Researcher: The binder, a nanobody, covers a mostly helical surface that mixes acidic, greasy and polar side chains. The target is a DUF768 domain-containing protein from unclassified Bosea. Both chains are numbered sequentially.
Target sequence: MSERGVAFVERWIAENISSEDFLEQGVDARFDIFTRSALAAARQSGIPEGEILEEFPDLSSRMAEAVQGAADNELRRQVENDD
Starting nanobody: QVQLVESGGGLVQPGGSLRLSCVASGFTSSNYRMNWFRQAPGKEREFVAGVFVGEDYYYYADSVKGRFTVSRDDAKNTVYLQMNSLKPEDTGVYYCKRHDFDTATSLWGQGTQVTVSS

In silico complex, binder last:
């Protein structure tokens, strides 16, 4: 269990994924691009790819969830602010 | 020091064309995303088109597919938005936004006005 690997990925997501990344039609290539970018950033920070993939065997699915979550949060924010 | 500068906006008749430029300076990363957004008065800023540089992957909002094309000149650190078959609903301030994945930083340009009107 790599606490630093999980923390790195969740921070990367928070810093690099936003509601702007949501397209209703979904584009799987973009989630793979996010995965490769996060793994590259992890290597630059001294965290091996294998350590992250042990915690996230399907990192692209986590990226897809992050994009959807950001889009959902933005919609909720807009509805609350229309009043 | 880093900056993004948009240019190429203007007044054009429906059916016309414009090419916007977004010139970046002071950046060293090849792992970045460059997106175009637009905002009409009284509306929220909306995504138009973008590119994941380094992956050579381009993507477009449905409302502009087939009419707008993103391209780039890496030697000049410039991303272009070619806008053809312009419609009044394309009117707005167009912004480029760069997100650098190596530093997790984003920067907006100041915007360029596009007005499509007869």
């Amino acid at each position: 269990m790599s606490e630093r690997g999980v923390a790195f990925v969740e921070r990367w997501i928070a810093e690099n994924i936003s509601s702007e990344d949501f397209l209703e039609q979904g584009v799987d290539a973009r989630f793979d691009i996010f995965t490769r970018s996060a793994l590259a950033a992890a290597r630059q920070s001294g965290i091996p790819e294998g350590e992250i993939l042990e915690e996230f065997p399907d990192l692209s699915s986590r990226m897809a969830e992050a994009v959807q979550g950001a889009a959902d949060n933005e919609l909720r924010r807009q509805v609350e602010n229309d009043d | 020091q880093v900056q993004l500068v948009e240019s190429g906006g203007g007044l054009v008749q429906p059916g016309g064309s414009l090419r916007l430029s977004c010139v970046a300076s002071g950046f060293t990363s090849s792992n970045y995303r460059m997106n175009w957004f637009r905002q009409a008065p009284g509306k929220e800023r909306e995504f138009v088109a973008g590119v994941f540089v380094g992956e050579d992957y381009y993507y477009y909002a449905d409302s502009v597919k087939g009419r707008f094309t993103v391209s780039r000149d890496d030697a000049k650190n410039t991303v272009y938005l070619q806008m053809n078959s312009l419609k009044p609903e394309d009117t707005g301030v167009y912004y480029c936004k760069r997100h650098d994945f190596d530093t997790a930083t984003s920067l907006w340009g100041q915007g360029t006005q596009v007005t499509v009107s007869s």
What holds them together?

Modeller: On the target, E20 and D21 supply negative charge, W12, I33 and F34 supply greasy surface, and N16 and S37 offer hydrogen bonds. The binder answers with R33 and K97, then F52, Y57 and F101, then H99 and N31. Structures and verdicts alike are computed, judged at the modelled interface; nothing here is measured.

Researcher: Take N31W/K97N/A104H. N31 hydrogen-bonds to the target's S37, K97 forms a salt bridge with E20, and A104 sits against E15. Is the interaction likely to be reinforced?

Modeller: No, it is predicted to be undermined, and the baseline stays. The model finds no reliable placement, so new contacts can't be read. One plausible factor is that N97 lacks the positive charge that faced E20, but the three mutations aren't separated.

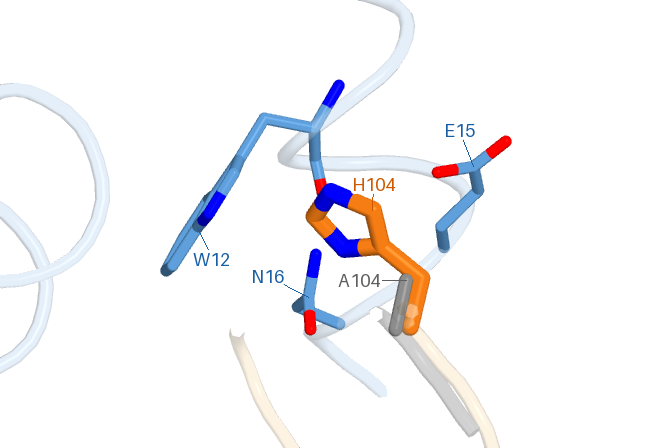
A104H laid onto the earlier design's pose, near target residues W12, E15 and N16; the old side chain is gray, the new one orange and the target's residues blue. Throughout, dashed lines are the polar contacts of just the one model drawn; some don't hold up in repeat predictions, and the text doesn't count them.

Researcher: Next, H99F/F101H. H99 hydrogen-bonds to the target's N16; F101 lies against W12, N16, F34 and S37. Does this mutant bring stronger predicted binding than the baseline?

Modeller: No, predicted binding weakens, so the baseline is unchanged. The mutant's pose is too uncertain to give contacts. The swap probably suits neither spot: F99 can't hydrogen-bond through its side chain to N16, and H101 is more polar beside W12 and F34.

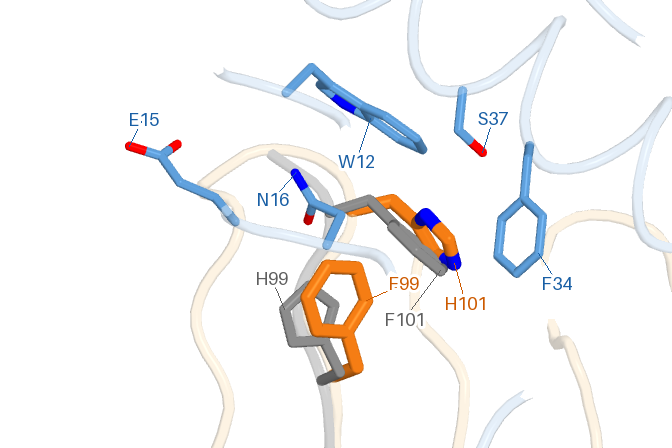
H99F and F101H laid onto the earlier design's pose, with target residues W12, E15, N16, F34 and S37.

Researcher: Now R33E/E55Y/A104H. R33 pairs with the target's D21, E55 touches I33 and pairs with R36, and A104 rests on E15. Tell me whether this affects the predicted binding.

Modeller: It seems to: predicted binding weakens, and the baseline stands. No trustworthy pose emerges. R33E probably hurts, since it sets a negative charge where a positive one met D21, though the other two mutations could contribute.

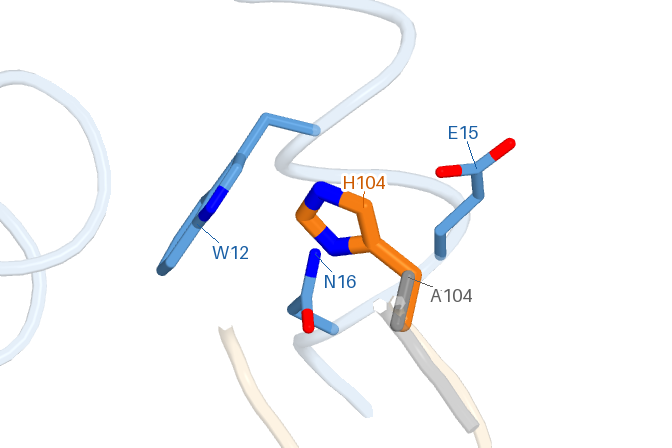
A104H laid onto the earlier design's pose, near target residues W12, E15 and N16.

Researcher: Consider F52K/H99Y. F52 covers the target's R30, I33 and F34, and H99 bonds to N16. Is the binder predicted to become less effective?

Modeller: Yes, less effective; the baseline holds. Contacts can't be assigned with confidence. K52 likely fits poorly, bringing a positive charge to a greasy patch that also contains the positively charged R30. What H99Y contributes remains open.

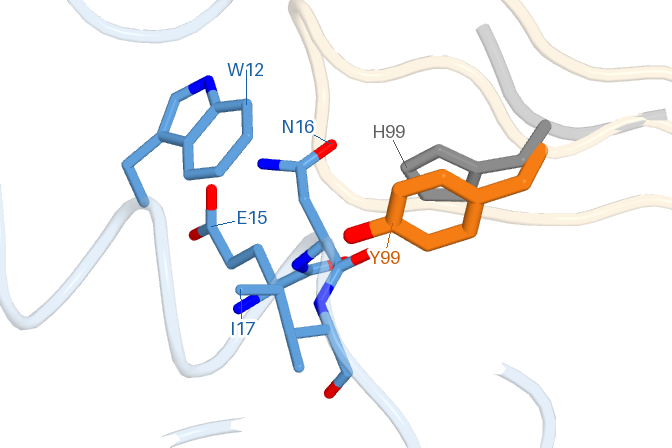
H99Y laid onto the earlier design's pose, with target residues W12, E15, N16 and I17.

Researcher: What about F52W/H99R, at those same two positions? Is it tolerated without loss of predicted affinity?

Modeller: No, predicted affinity is lost, and the baseline remains. Again the placement is unreliable. W52 stays aromatic but is bulkier, and R99 is longer and charged, so either may disturb the fit.

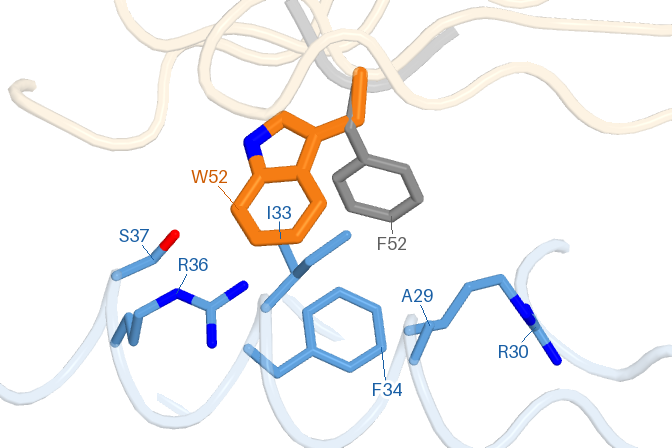
F52W laid onto the earlier design's pose, with target residues A29, R30, I33, F34, R36 and S37.

Researcher: R33K/E55Y next. R33 forms its salt bridge with the target's D21; E55 touches I33 and pairs with R36. Predicted gain, loss or no change?

Modeller: A predicted gain, and this mutant becomes the baseline. K33 keeps the salt bridge with D21. Y55 gives up the charge pair but lies against I33 and R36 and hydrogen-bonds to S37. A side chain both aromatic and polar may suit that mixed patch, though the two mutations came together.

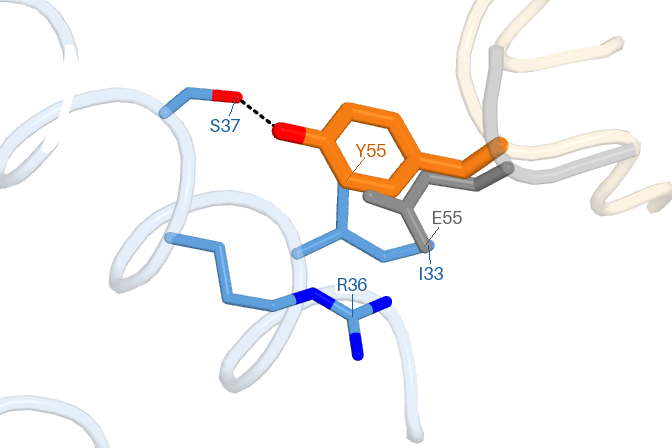
E55Y beside target residues I33, R36 and S37.

Researcher: On that baseline, N35D/Y57F. N35 has no steady contact with the target, while Y57 covers A29, R30 and I33. Is the interaction likely to be reinforced?

Modeller: No, it is predicted to be badly undermined, so R33K/E55Y stays the baseline. The modelled pose can't be trusted for contacts. D35 may add a negative charge close to an already acidic stretch of the target; the share owed to Y57F is unknown.

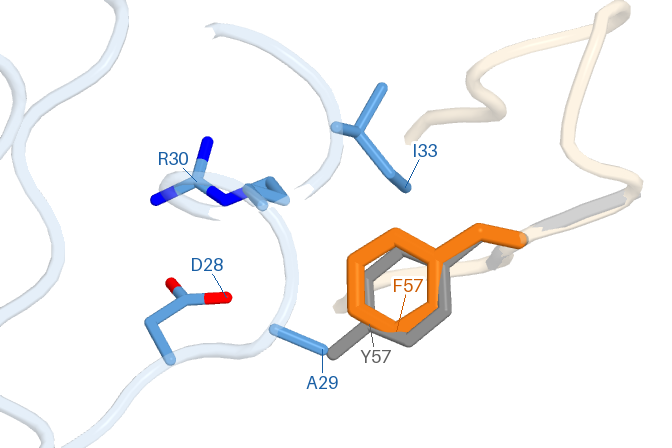
Y57F laid onto the earlier design's pose, with target residues D28, A29, R30 and I33.

Researcher: Then Y57R/F101Y. Y57 has the contacts just described, and F101 lies against the target's W12, N16 and F34. Does the mutant outdo the baseline in predicted binding?

Modeller: No; predicted binding matches the baseline, which is kept. R57 touches only I33, and Y101 keeps W12 and N16 but not F34. Fewer contacts with no predicted penalty means the contacts don't explain this result.

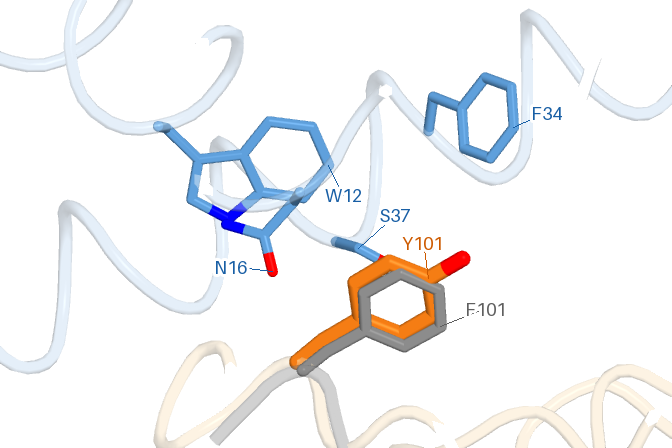
F101Y beside target residues W12, N16, F34 and S37.

Researcher: N35Y/F52W/Y55M. N35 is still without a steady partner, F52 covers the target's R30, I33 and F34, and Y55 touches I33 and R36 and bonds to S37. Does this affect predicted binding?

Modeller: It seems to: predicted binding weakens, and the baseline stays. Y35 gains contact with E20 and a hydrogen bond to D21. But W52 loses R30, M55 keeps only I33, and the binder's Y57 loses A29. The gains at 35 perhaps don't repay the thinner contacts elsewhere.

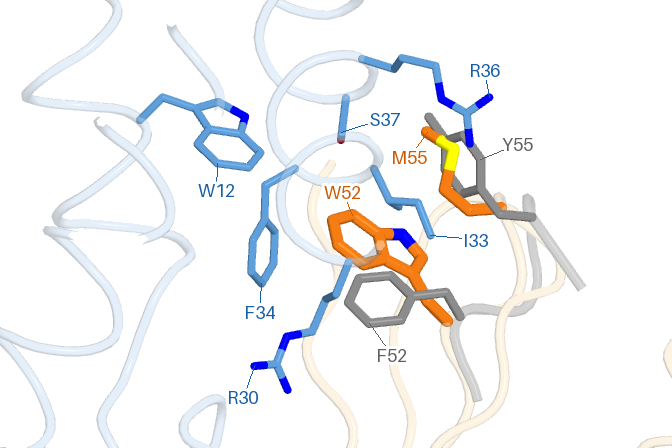
F52W and Y55M beside target residues W12, R30, I33, F34, R36 and S37.

Researcher: K33M/A104P. K33 pairs with the target's D21 and A104 sits on E15. Is the binder predicted to be less effective?

Modeller: Yes, much less effective; the baseline is untouched. No dependable pose comes out. M33 has no charge to offer D21, a likely cost, but A104P may matter too.

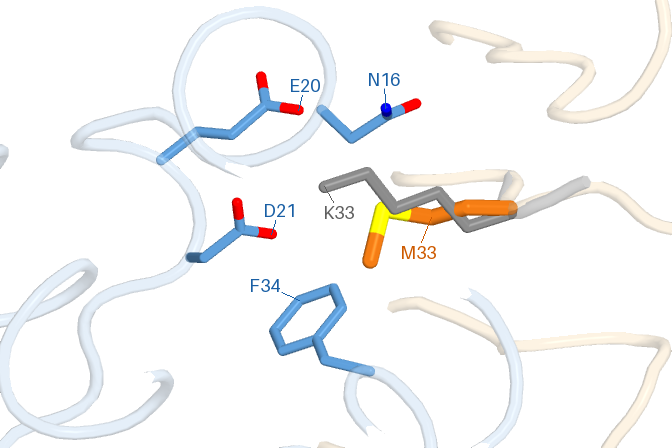
K33M laid onto the earlier design's pose, with target residues N16, E20, D21 and F34.

Researcher: Y55Q/H99N. Y55 touches the target's I33 and R36 and bonds to S37; H99 bonds to N16. Is this tolerated without loss of predicted affinity?

Modeller: Yes, and predicted affinity even improves, so this mutant is the new baseline. Q55 keeps only I33, and N99 now hydrogen-bonds to the backbone of E15. Elsewhere K33 bonds to the backbone of N16, and F101's own backbone bonds to W12. Against that, D62 loses its bond to Q25, K97 loses its packing on E20, and E44 comes near the target's like-charged E74. The new hydrogen bonds may outweigh the losses.

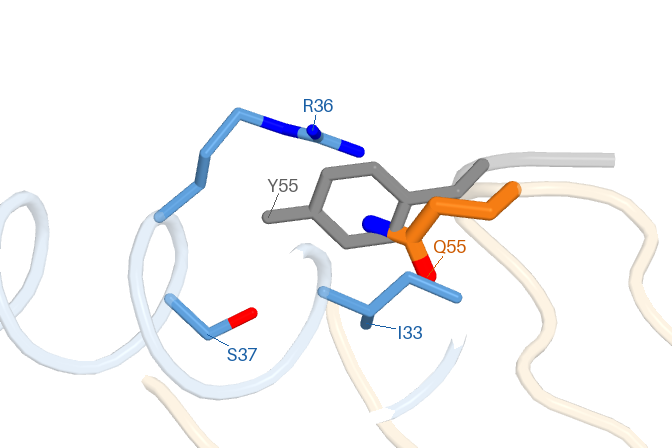
Y55Q beside target residues I33, R36 and S37.

Researcher: From there, G54L/N99H/F101Y. G54 has no steady contact, N99 bonds to the backbone of the target's E15, and F101 covers W12, N16, F34 and S37 with a backbone bond to W12. Predicted gain, loss or no change?

Modeller: A large predicted gain, and a new baseline. L54 only grazes R36, S37 and A40; H99 bonds to N16 again; Y101 keeps all of F101's contacts. The pose also shifts: N31 packs against S37 and bonds to its backbone, and K33 adds a salt bridge with E24. F37 loses E20, K33 loses its bond to N16, and E44 is no longer near E74. K33's extra charge pairing may help, but no single mutation can be credited.

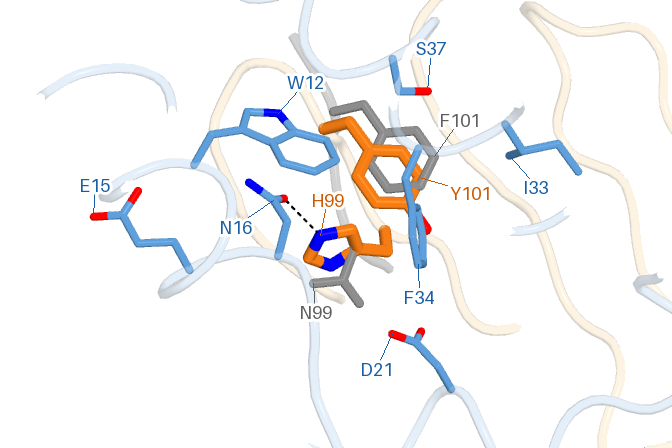
N99H and F101Y beside target residues W12, E15, N16, D21, I33, F34 and S37.

Researcher: L54M/D100E. L54 grazes the target's R36, S37 and A40, and D100 grazes N16. Is the interaction likely to be reinforced?

Modeller: No, it is predicted to be strongly undermined, and the baseline stays. M54 has no steady contact and E100 still only grazes N16. N31, itself unchanged, loses its packing and hydrogen bonds at S37. That loss may matter, but the contacts don't show why such mild mutations cause it.

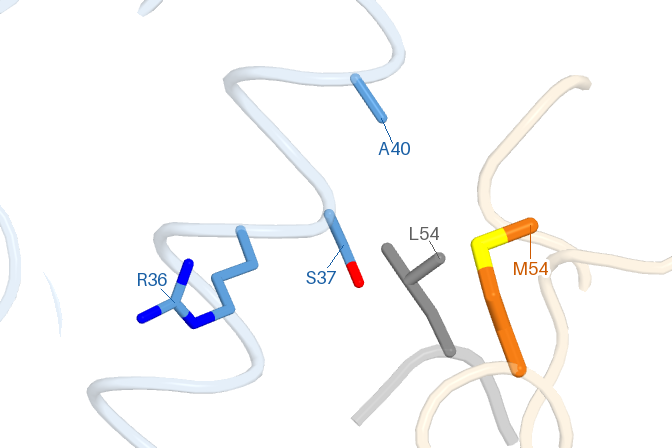
L54M beside target residues R36, S37 and A40.

Researcher: Y57W/Y101H. Y57 bonds to the backbone of the target's G26 and D28 and lies on V27 and I33; Y101 covers W12, N16, F34 and S37. Is predicted binding stronger than the baseline's?

Modeller: No, predicted binding weakens greatly, and the baseline holds. The model gives no pose worth reading for contacts. H101 is again a more polar ring beside W12 and F34, which may be part of the cost; W57 may be another.

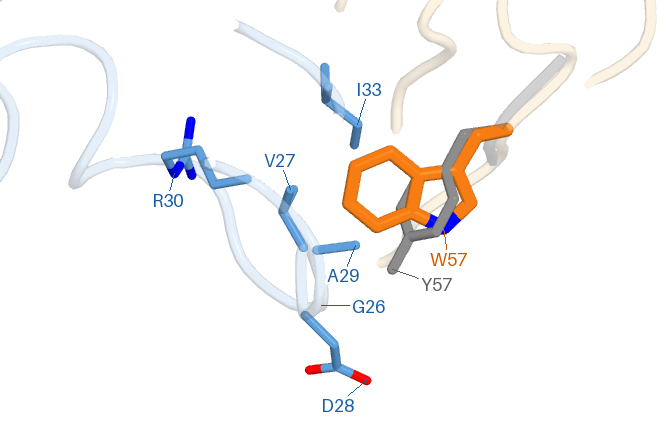
Y57W laid onto the earlier design's pose, with target residues G26, V27, D28, A29, R30 and I33.

Researcher: N31F/Y59K. N31 packs on the target's S37 and bonds to its side chain and backbone; Y59 covers E24, G26 and V27. Does this affect predicted binding?

Modeller: It seems to: predicted binding weakens greatly, and the baseline is kept. F31 moves to I33 and F34, and K59 bonds to the backbone of S19, E20 and F22. The pose shifts, and K33, N35 and F47 lose their contacts with E24, despite small gains at N35, F52 and L54. F31 can't replace N31's side-chain hydrogen bonds, a probable part of the loss.

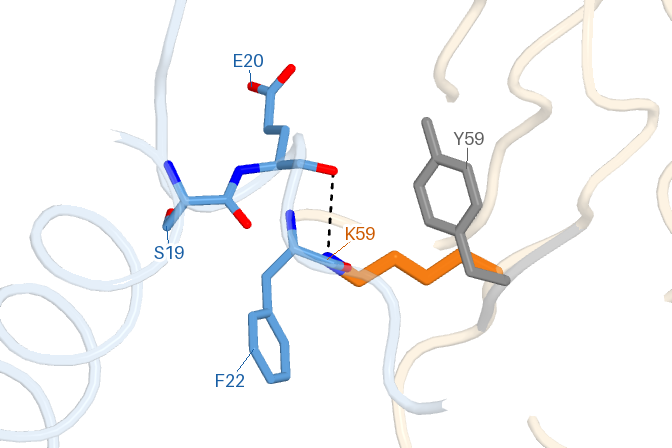
Y59K beside target residues S19, E20 and F22, with the old binder laid onto the new pose.

Researcher: F52L/Y57N. F52 lies on the target's V27 and I33; Y57 touches both and bonds to the backbone of G26 and D28. Is the binder predicted to be less effective?

Modeller: Yes, much less effective, so the baseline stands. L52 touches R30 and I33, and N57 only I33. The pose shifts: N31 loses its packing and backbone bond at S37, and K33 its salt bridge with E24. New contacts at N35, E44 and Y59 don't rescue it. Two smaller, non-aromatic side chains probably cover the greasy patch less well.

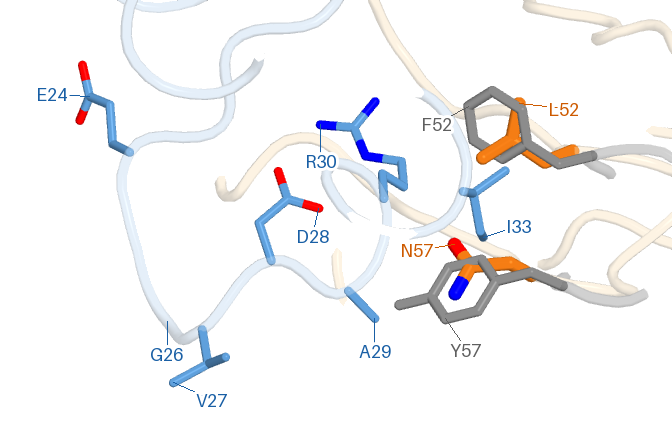
F52L and Y57N beside target residues E24, G26, V27, D28, A29, R30 and I33.

Researcher: Which design finishes best?

Modeller: The G54L/N99H/F101Y mutant, predicted to be far better than the start. It differs from the start by R33K, G54L, E55Q and F101Y.
Final design: QVQLVESGGGLVQPGGSLRLSCVASGFTSSNYKMNWFRQAPGKEREFVAGVFVLQDYYYYADSVKGRFTVSRDDAKNTVYLQMNSLKPEDTGVYYCKRHDYDTATSLWGQGTQVTVSS

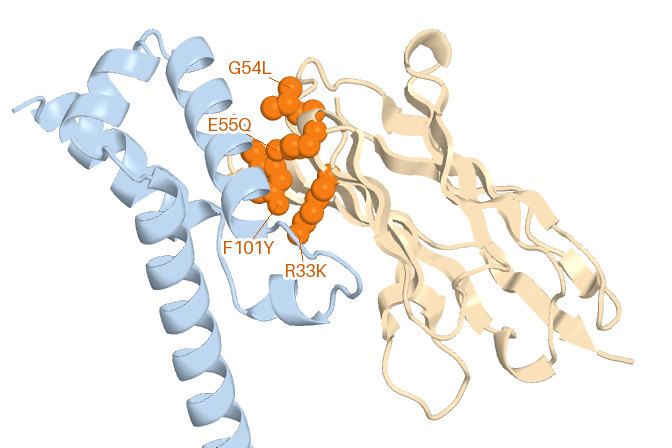
The whole final complex, target pale blue and binder pale orange, with side chains that differ from the start as orange spheres.

Researcher: So what does this target want from a binder?

Modeller: The predictions favor positive charge at 33, where K33 meets the target's D21 and E24, and at 97, facing E20; avoid acidic or neutral side chains there. They favor F52 and Y57 over I33 and V27. Every replacement of F52 came in a losing mutant, while at 57 only R held level, and F, W and N accompanied large losses. At 101, F or Y suits W12 and F34, and H appeared in two losing mutants. N31 suits S37 better than large aromatics do. At 99, H or N can hydrogen-bond near N16, whereas F, Y and R came with losses. Position 55 is more forgiving: Y and Q both appeared in improved mutants, M in a weaker one. L54 is worth keeping, though its contacts are slight, and A104 is best left small, since H and P appeared only in losing mutants. Most mutations were tested together, so these are leanings, not isolated effects.